Mutating a nanobody against an ArsR family regulator

How can a binder cover nonpolar helical surface while satisfying the acidic side chains scattered through it and an arginine in the neighbouring loop? That is the problem posed by this site on a bacterial ArsR family transcriptional regulator. All structures and binding outcomes here are computer predictions, not measurements.

Target sequence: MGDQAIDTFRSCIPLFHALGDPARQDIILLLAETERLTVNEIADQSRLSRPAISHHLKILKDQGLVVTEQQGTKRFYSLTLEDSVSMLKKLISLVEETCM

Starting nanobody: QVQLVESGGGLVQAGGSLRLSCAASGFNSIAYDRYWYRQAPGKEREWVAAIDRLGTSTRYADSVKGRFTISRDNAKNTVYLQMNSLKPEDTAVYYCNVERGLPTLPDKSYWGQGTQVTVSA

The predicted pose of the binder on its target:
Amino acid sequence: MGDQAIDTFRSCIPLFHALGDPARQDIILLLAETERLTVNEIADQSRLSRPAISHHLKILKDQGLVVTEQQGTKRFYSLTLEDSVSMLKKLISLVEETCM
Amino acid sequence: QVQLVESGGGLVQAGGSLRLSCAASGFNSIAYDRYWYRQAPGKEREWVAAIDRLGTSTRYADSVKGRFTISRDNAKNTVYLQMNSLKPEDTAVYYCNVERGLPTLPDKSYWGQGTQVTVSA
Repeated sequence: MGDQAIDTFRSCIPLFHALGDPARQDIILLLAETERLTVNEIADQSRLSRPAISHHLKILKDQGLVVTEQQGTKRFYSLTLEDSVSMLKKLISLVEETCM
Repeated sequence: QVQLVESGGGLVQAGGSLRLSCAASGFNSIAYDRYWYRQAPGKEREWVAAIDRLGTSTRYADSVKGRFTISRDNAKNTVYLQMNSLKPEDTAVYYCNVERGLPTLPDKSYWGQGTQVTVSA
């Protein structure tokens, strides 16, 4: 595997870690169902506690998988997957070019 | 408001074809597996076809394999059932169903109102 592919794969490790948890996967799917939600709205639809949901949302936000918007006293979360999808496409392309 | 609306049913001669549609509104069904069921008069509702939330796995009841094809268009929030080589025993009300079973979220299931398919000899 070429050095470029290895470097790209290692750049994806935090993304794989963020996406590798069932709770975070479920939050992503819930946000895919509904345009935007607050922490309370997500927690109300989850078997997990509000602090656990807030923790998972921070992880997703730090990896650029969700964005926040403050509207009055409420903070809304929405999916923003474009950069993550682009990074995965780059990895797939490099693997195809160097390992196939 | 969450709704599933079937369409495309009707009267058709044996050997003919119909294409059923089930459009979802009031929610994005991307996290849901999609199902078709049917119920003939005097019979219990029976499963016909399934497609997973990714659209990569399809399953069919033995009675319809090779004749029916389920597909989904997530951009249109719609699932289809292409029914070919129809037989009189396919006569039934066809219902679409969506189900979400995820590890940390409550299960959810929604049903449409059904569409009549009648296949004449």

Numbering runs sequentially along each chain, not by an antibody scheme. Mutations always belong to the binder, and target residues are labelled as such. Initially, the binder's CDR1 loop lies against target L29, A32 and E33, while CDR3 reaches from target P22 and D26 to the loop around target R47. Each step modifies the running best, beginning with this design.

1. Problem: Would I30N change predicted binding relative to the running best? Solution: Yes, it weakens it. In CDR1, I30 rests against the methyl group of target A32. Asparagine may suit that nonpolar contact less well, but the variant's placement is too uncertain to tell. The starting design stays.

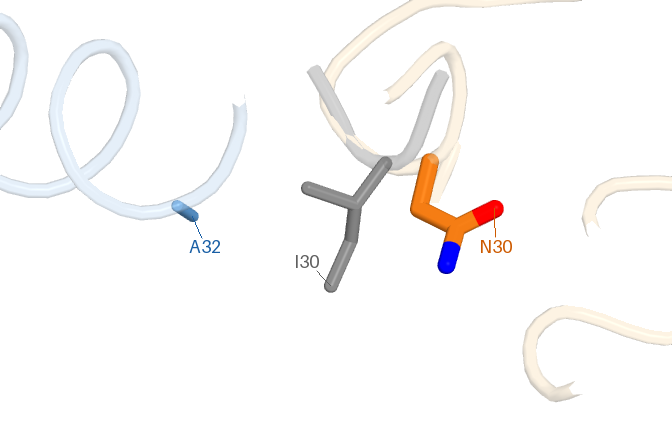
I30N near target A32, overlaid on the earlier pose, with the old side chain gray, the new one orange and the target blue. Each close-up shows one of several predicted models, with close polar atoms joined by dashes; a bond that most other predictions lack is treated as absent in the text.

2. Problem: After T104L, does predicted binding go down? Solution: Yes, it goes down. T104, in CDR3, touches target A23 and L48, hydrogen bonds through its side chain to target D26, and bonds through its backbone to target D26, S46 and R47. Leucine changes the shape and removes the hydroxyl, but without a reliable model of the complex, neither can be blamed. T104 stays.

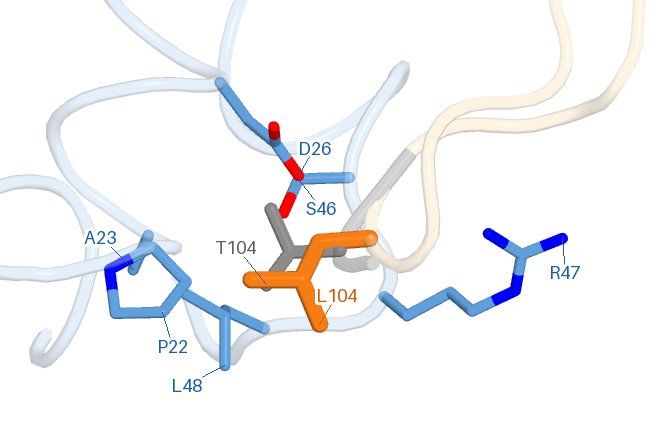
T104L with target P22, A23, D26, S46, R47 and L48.

3. Problem: Can P103I be regarded as beneficial for engaging the target? Solution: No, it is predicted to be detrimental. P103 lies against target P22 and offers its backbone to target R47. Proline's ring may hold CDR3 in a useful shape, although the isoleucine variant cannot be placed dependably. P103 stays.

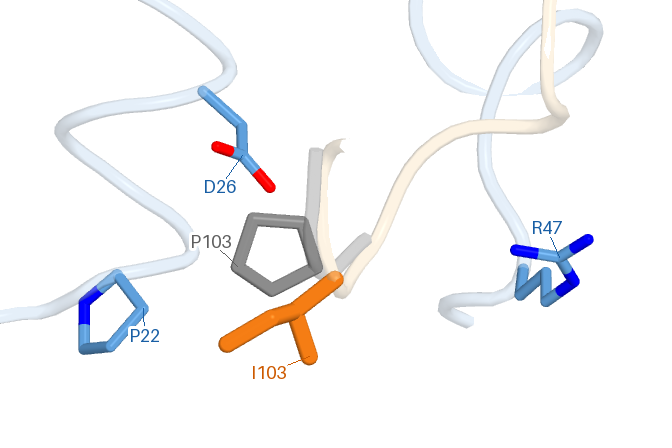
P103I with target P22, D26 and R47.

4. Problem: Which direction does predicted binding move with I30L and T104R? Solution: Downward. The first reshapes the side chain touching target A32, and the second brings a long cation to the position beside target A23, D26 and L48. The resulting complex is uncertain, and neither mutation can be singled out. Both are dropped.

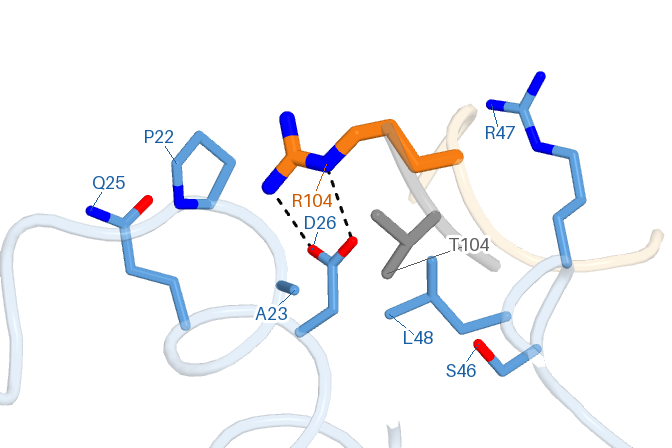
T104R with target P22, A23, Q25, D26, S46, R47 and L48.

5. Problem: How would F27L change the interaction with the target? Solution: It is predicted to strengthen it. Either side chain at this CDR1 position only grazes target E33, and binder R100 actually loses its salt bridge to that glutamate. The contacts do not explain the gain. F27L enters the running best.

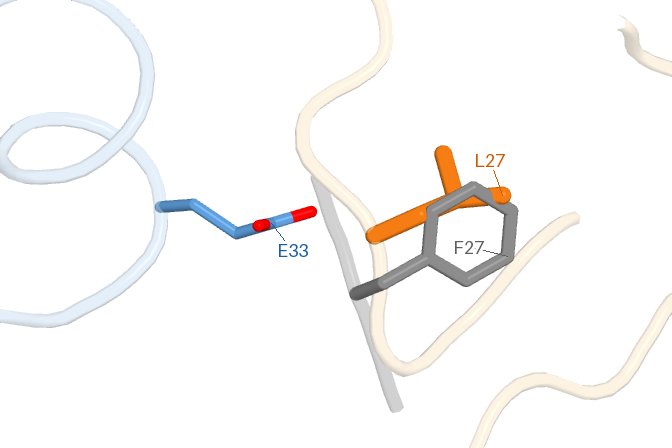
F27L near target E33, with the old binder overlaid on the new pose.

6. Problem: What do G26A, Y32R, L102K and P106G together do to predicted affinity? Solution: They reduce it sharply. In the running best, binder G26 and Y32 only brush target E33, L102 covers target D26 and L29, and P106 meets target Q45. Lysine may be a poor neighbour for target L29, and glycine may loosen CDR3, but no trustworthy pose emerges to test either idea. All are dropped.

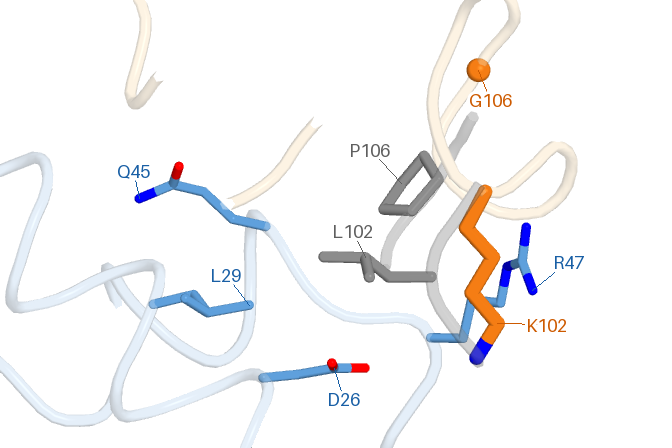
L102K and P106G overlaid on the earlier pose, with target D26, L29, Q45 and R47.

7. Problem: Would G26P, L27M, Y32F and L105N change predicted binding? Solution: Yes, it becomes much weaker. The CDR1 positions have only marginal contact with target E33, whereas L105 sits against target D26, L30 and S46. Proline could distort CDR1, or asparagine could be too polar beside target L30. The variant's position is unresolved and the causes are inseparable, so none is kept.

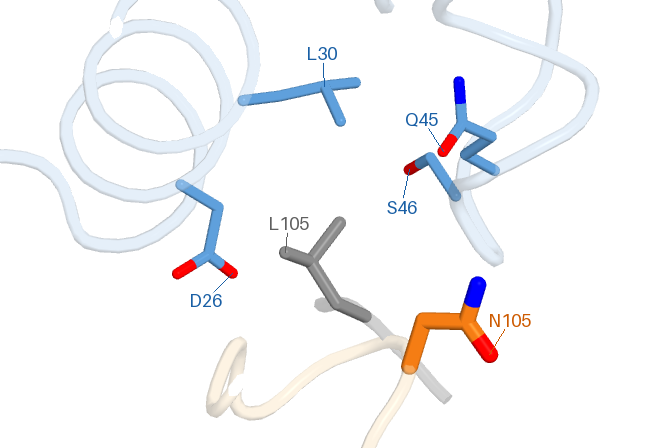
L105N with target D26, L30, Q45 and S46.

8. Problem: After P106K, does predicted binding go down? Solution: No, it goes up instead. Proline simply touches target Q45. Lysine lies along target Q45 and S46, hydrogen bonds through its side chain to the backbone of target D44, and forms a backbone-to-backbone bond with target Q45. Binder T104 also gains contact with target P22. Unlike proline, lysine has a backbone NH and a terminal amine, which plausibly suit the carbonyls at this helix end. P106K is carried forward.

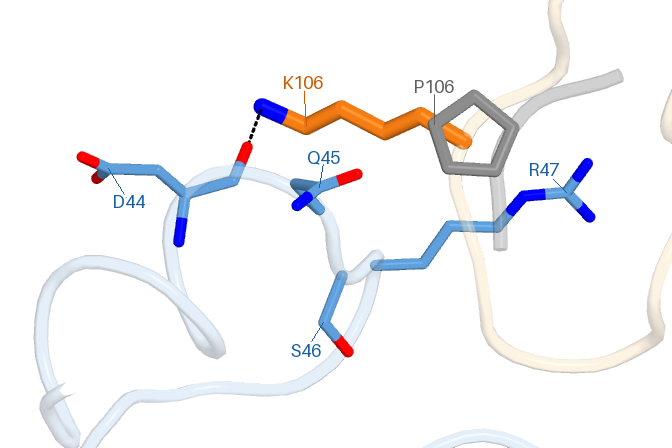
P106K with target D44, Q45, S46 and R47.

9. Problem: Can L105A be regarded as beneficial? Solution: No, it is predicted to be inconsequential. Alanine gives up leucine's contacts with target D26, L30 and S46 but keeps the backbone bond to target R47. Binder P103 now touches target D26, and K106 touches target D44, which may compensate. The running best keeps L105.

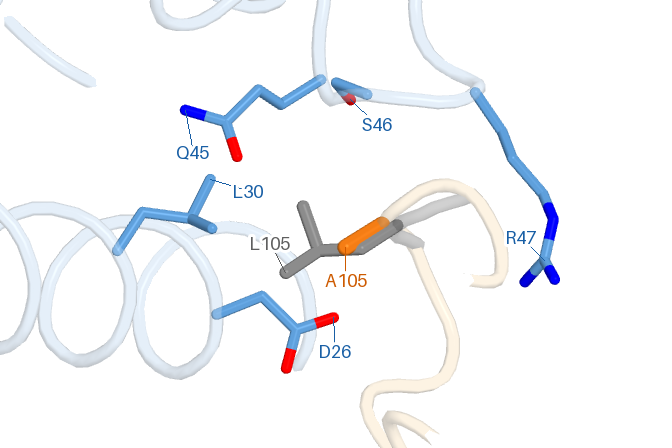
L105A with target D26, L30, Q45, S46 and R47.

10. Problem: Which direction does predicted binding move with G101R and L105A? Solution: Nowhere; it stays about flat. CDR3 position 101 has no lasting target contact as glycine or arginine. A105 touches target D26 and bonds through its backbone to target D26 and R47. Binder K106 gains contact with target D44, while N28 loses a backbone bond to target E33 and T104 leaves target P22. These shifts may cancel. Neither mutation is kept at this step.

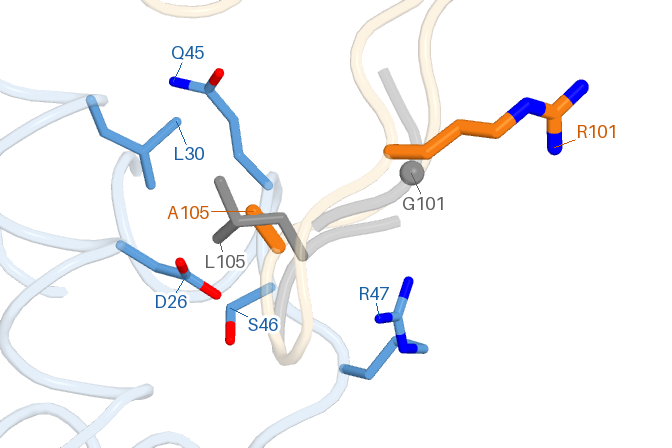
L105A and G101R with target D26, L30, Q45, S46 and R47.

11. Problem: How would L27F, R34Y, T56S and L105A change the interaction? Solution: They are predicted to strengthen it. The restored F27 now lies firmly against target E33, while A105 touches target L30 and bonds through its backbone to target D26 and R47. Binder A31 gains contact with target L29, and K106 with target D44. Positions 34 in CDR1 and 56 in CDR2 have no consistent target contact before or after. CDR1 may be better seated, but no single mutation earns the credit: L105A alone is neutral, and step 5 favors leucine at 27. All four are carried forward.

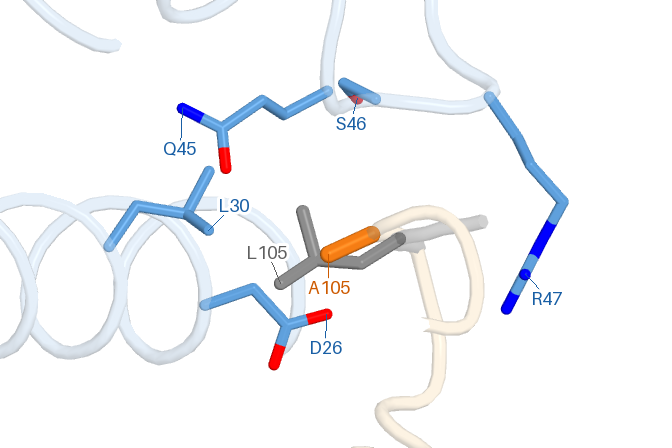
L105A with target D26, L30, Q45, S46 and R47.

12. Problem: What do D33E and G101R do to predicted affinity? Solution: They raise it. Neither binder position holds a steady target contact before or after, so the contacts leave this unexplained. An indirect effect on loop shape or charge is possible. G101R brings no gain in step 10, but the different background prevents crediting D33E alone. Both join the running best.

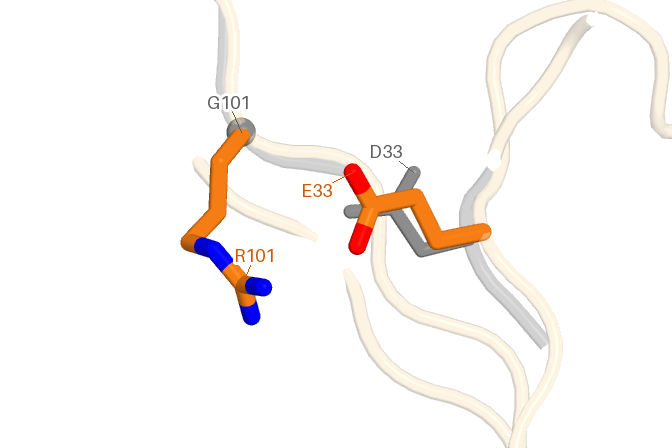
D33E and G101R, with no target residue close enough to be drawn.

13. Problem: Would T104V change predicted binding? Solution: No, essentially not. Valine resembles threonine in shape but lacks its hydroxyl. The side-chain bond to target D26 and the backbone bond to target S46 disappear, while backbone bonds to target D26 and R47 persist. Valine still meets target A23 and L48 and adds contact with target P22 and D26, so the hydroxyl appears dispensable here. T104 stays.

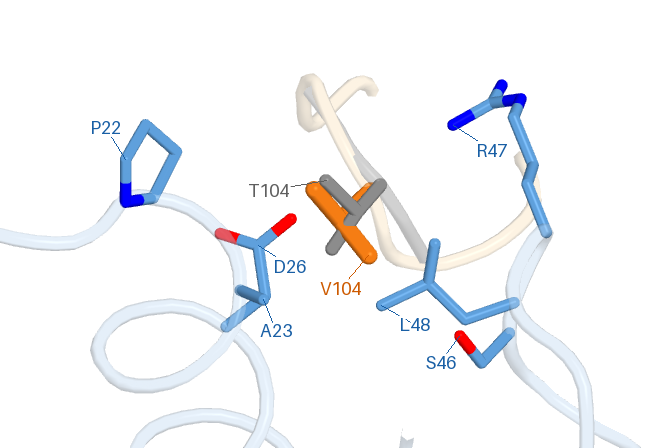
T104V with target P22, A23, D26, S46, R47 and L48.

14. Problem: After K106P, does predicted binding go down? Solution: Yes, steeply. Proline still touches target Q45 but loses lysine's hydrogen bonds to the backbone of target D44 and Q45. Binder R100 also loses its bond to target Q45, and A105 its links to target D26 and L30. A new bond from binder K108 to target Q45 evidently falls short of compensating. Mirroring step 8, this suggests that K106 helps seat the surrounding loop. It stays.

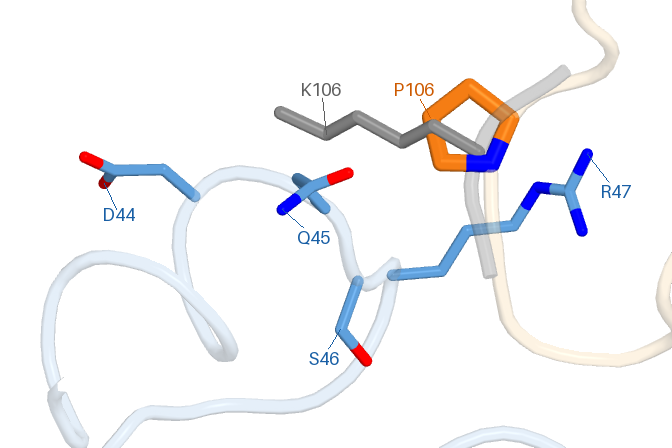
K106P with target D44, Q45, S46 and R47.

15. Problem: Can F27V, N28I, L102P and A105V together be regarded as beneficial? Solution: No, they are predicted to be highly detrimental. F27 and N28 lie against target E33, L102 against target D26 and L29, and A105 against target L30. Proline and β-branched residues could strain loops that bond to the target through their backbones, but the complex cannot be modelled reliably enough to say. All are dropped.

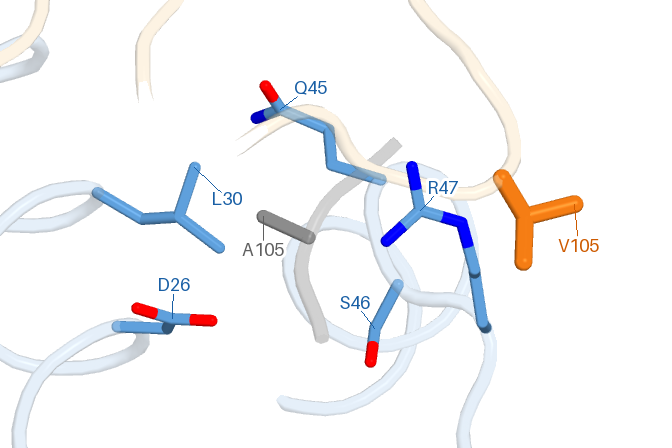
A105V overlaid on the earlier pose, with target D26, L30, Q45, S46 and R47.

16. Problem: Which direction does predicted binding move with T104Y? Solution: It stays essentially level. Tyrosine lies against target P22, A23, D26 and L48 and keeps the position's backbone bonds. Threonine's side-chain bond to target D26 is lost, as are backbone bonds from binder L102 to target R47 and from A105 to target D26. Added surface contact may offset this. Bulk alone therefore seems not to explain step 2, which uses an earlier background. T104 stays.

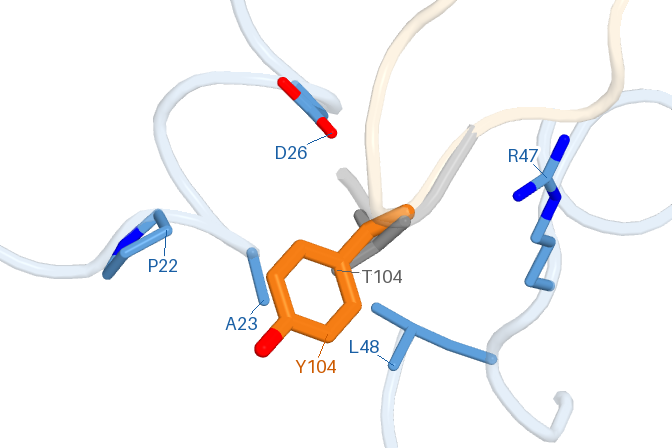
T104Y with target P22, A23, D26, R47 and L48.

The overall best comes from step 12. It carries D33E, R34Y, T56S, G101R, L105A and P106K, has a confidently modelled interface, and is predicted to bind far better than the start.

Final nanobody: QVQLVESGGGLVQAGGSLRLSCAASGFNSIAYEYYWYRQAPGKEREWVAAIDRLGSSTRYADSVKGRFTISRDNAKNTVYLQMNSLKPEDTAVYYCNVERRLPTAKDKSYWGQGTQVTVSA

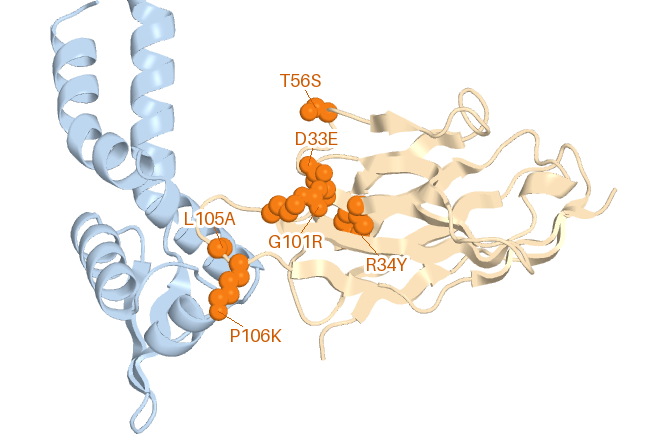
The final complex, with the target pale blue, the binder pale orange and side chains differing from the start as orange spheres.

What does this target want? The predictions favor a CDR3 whose backbone, from positions 102 to 105, hydrogen bonds to target R47, with D107 supplying a salt bridge to the same arginine. The clearest side-chain preference is lysine over proline at 106, reaching the backbone of target D44 and Q45. Nonpolar L102 and P103 cover target L29 and P22. Alanine suffices at 105, and threonine, valine and tyrosine fare similarly at 104 in the final background. Around target E33, the best design uses F27, N28, Y32 and a positively charged R100, though their individual necessity is unestablished.

The predictions argue against proline at 106 and, in the starting background, against I30N, P103I and T104L. They also disfavor the combinations that alter CDR1 contacts while placing lysine or proline at 102, arginine at 104, or asparagine or valine at 105, without identifying which mutation is responsible.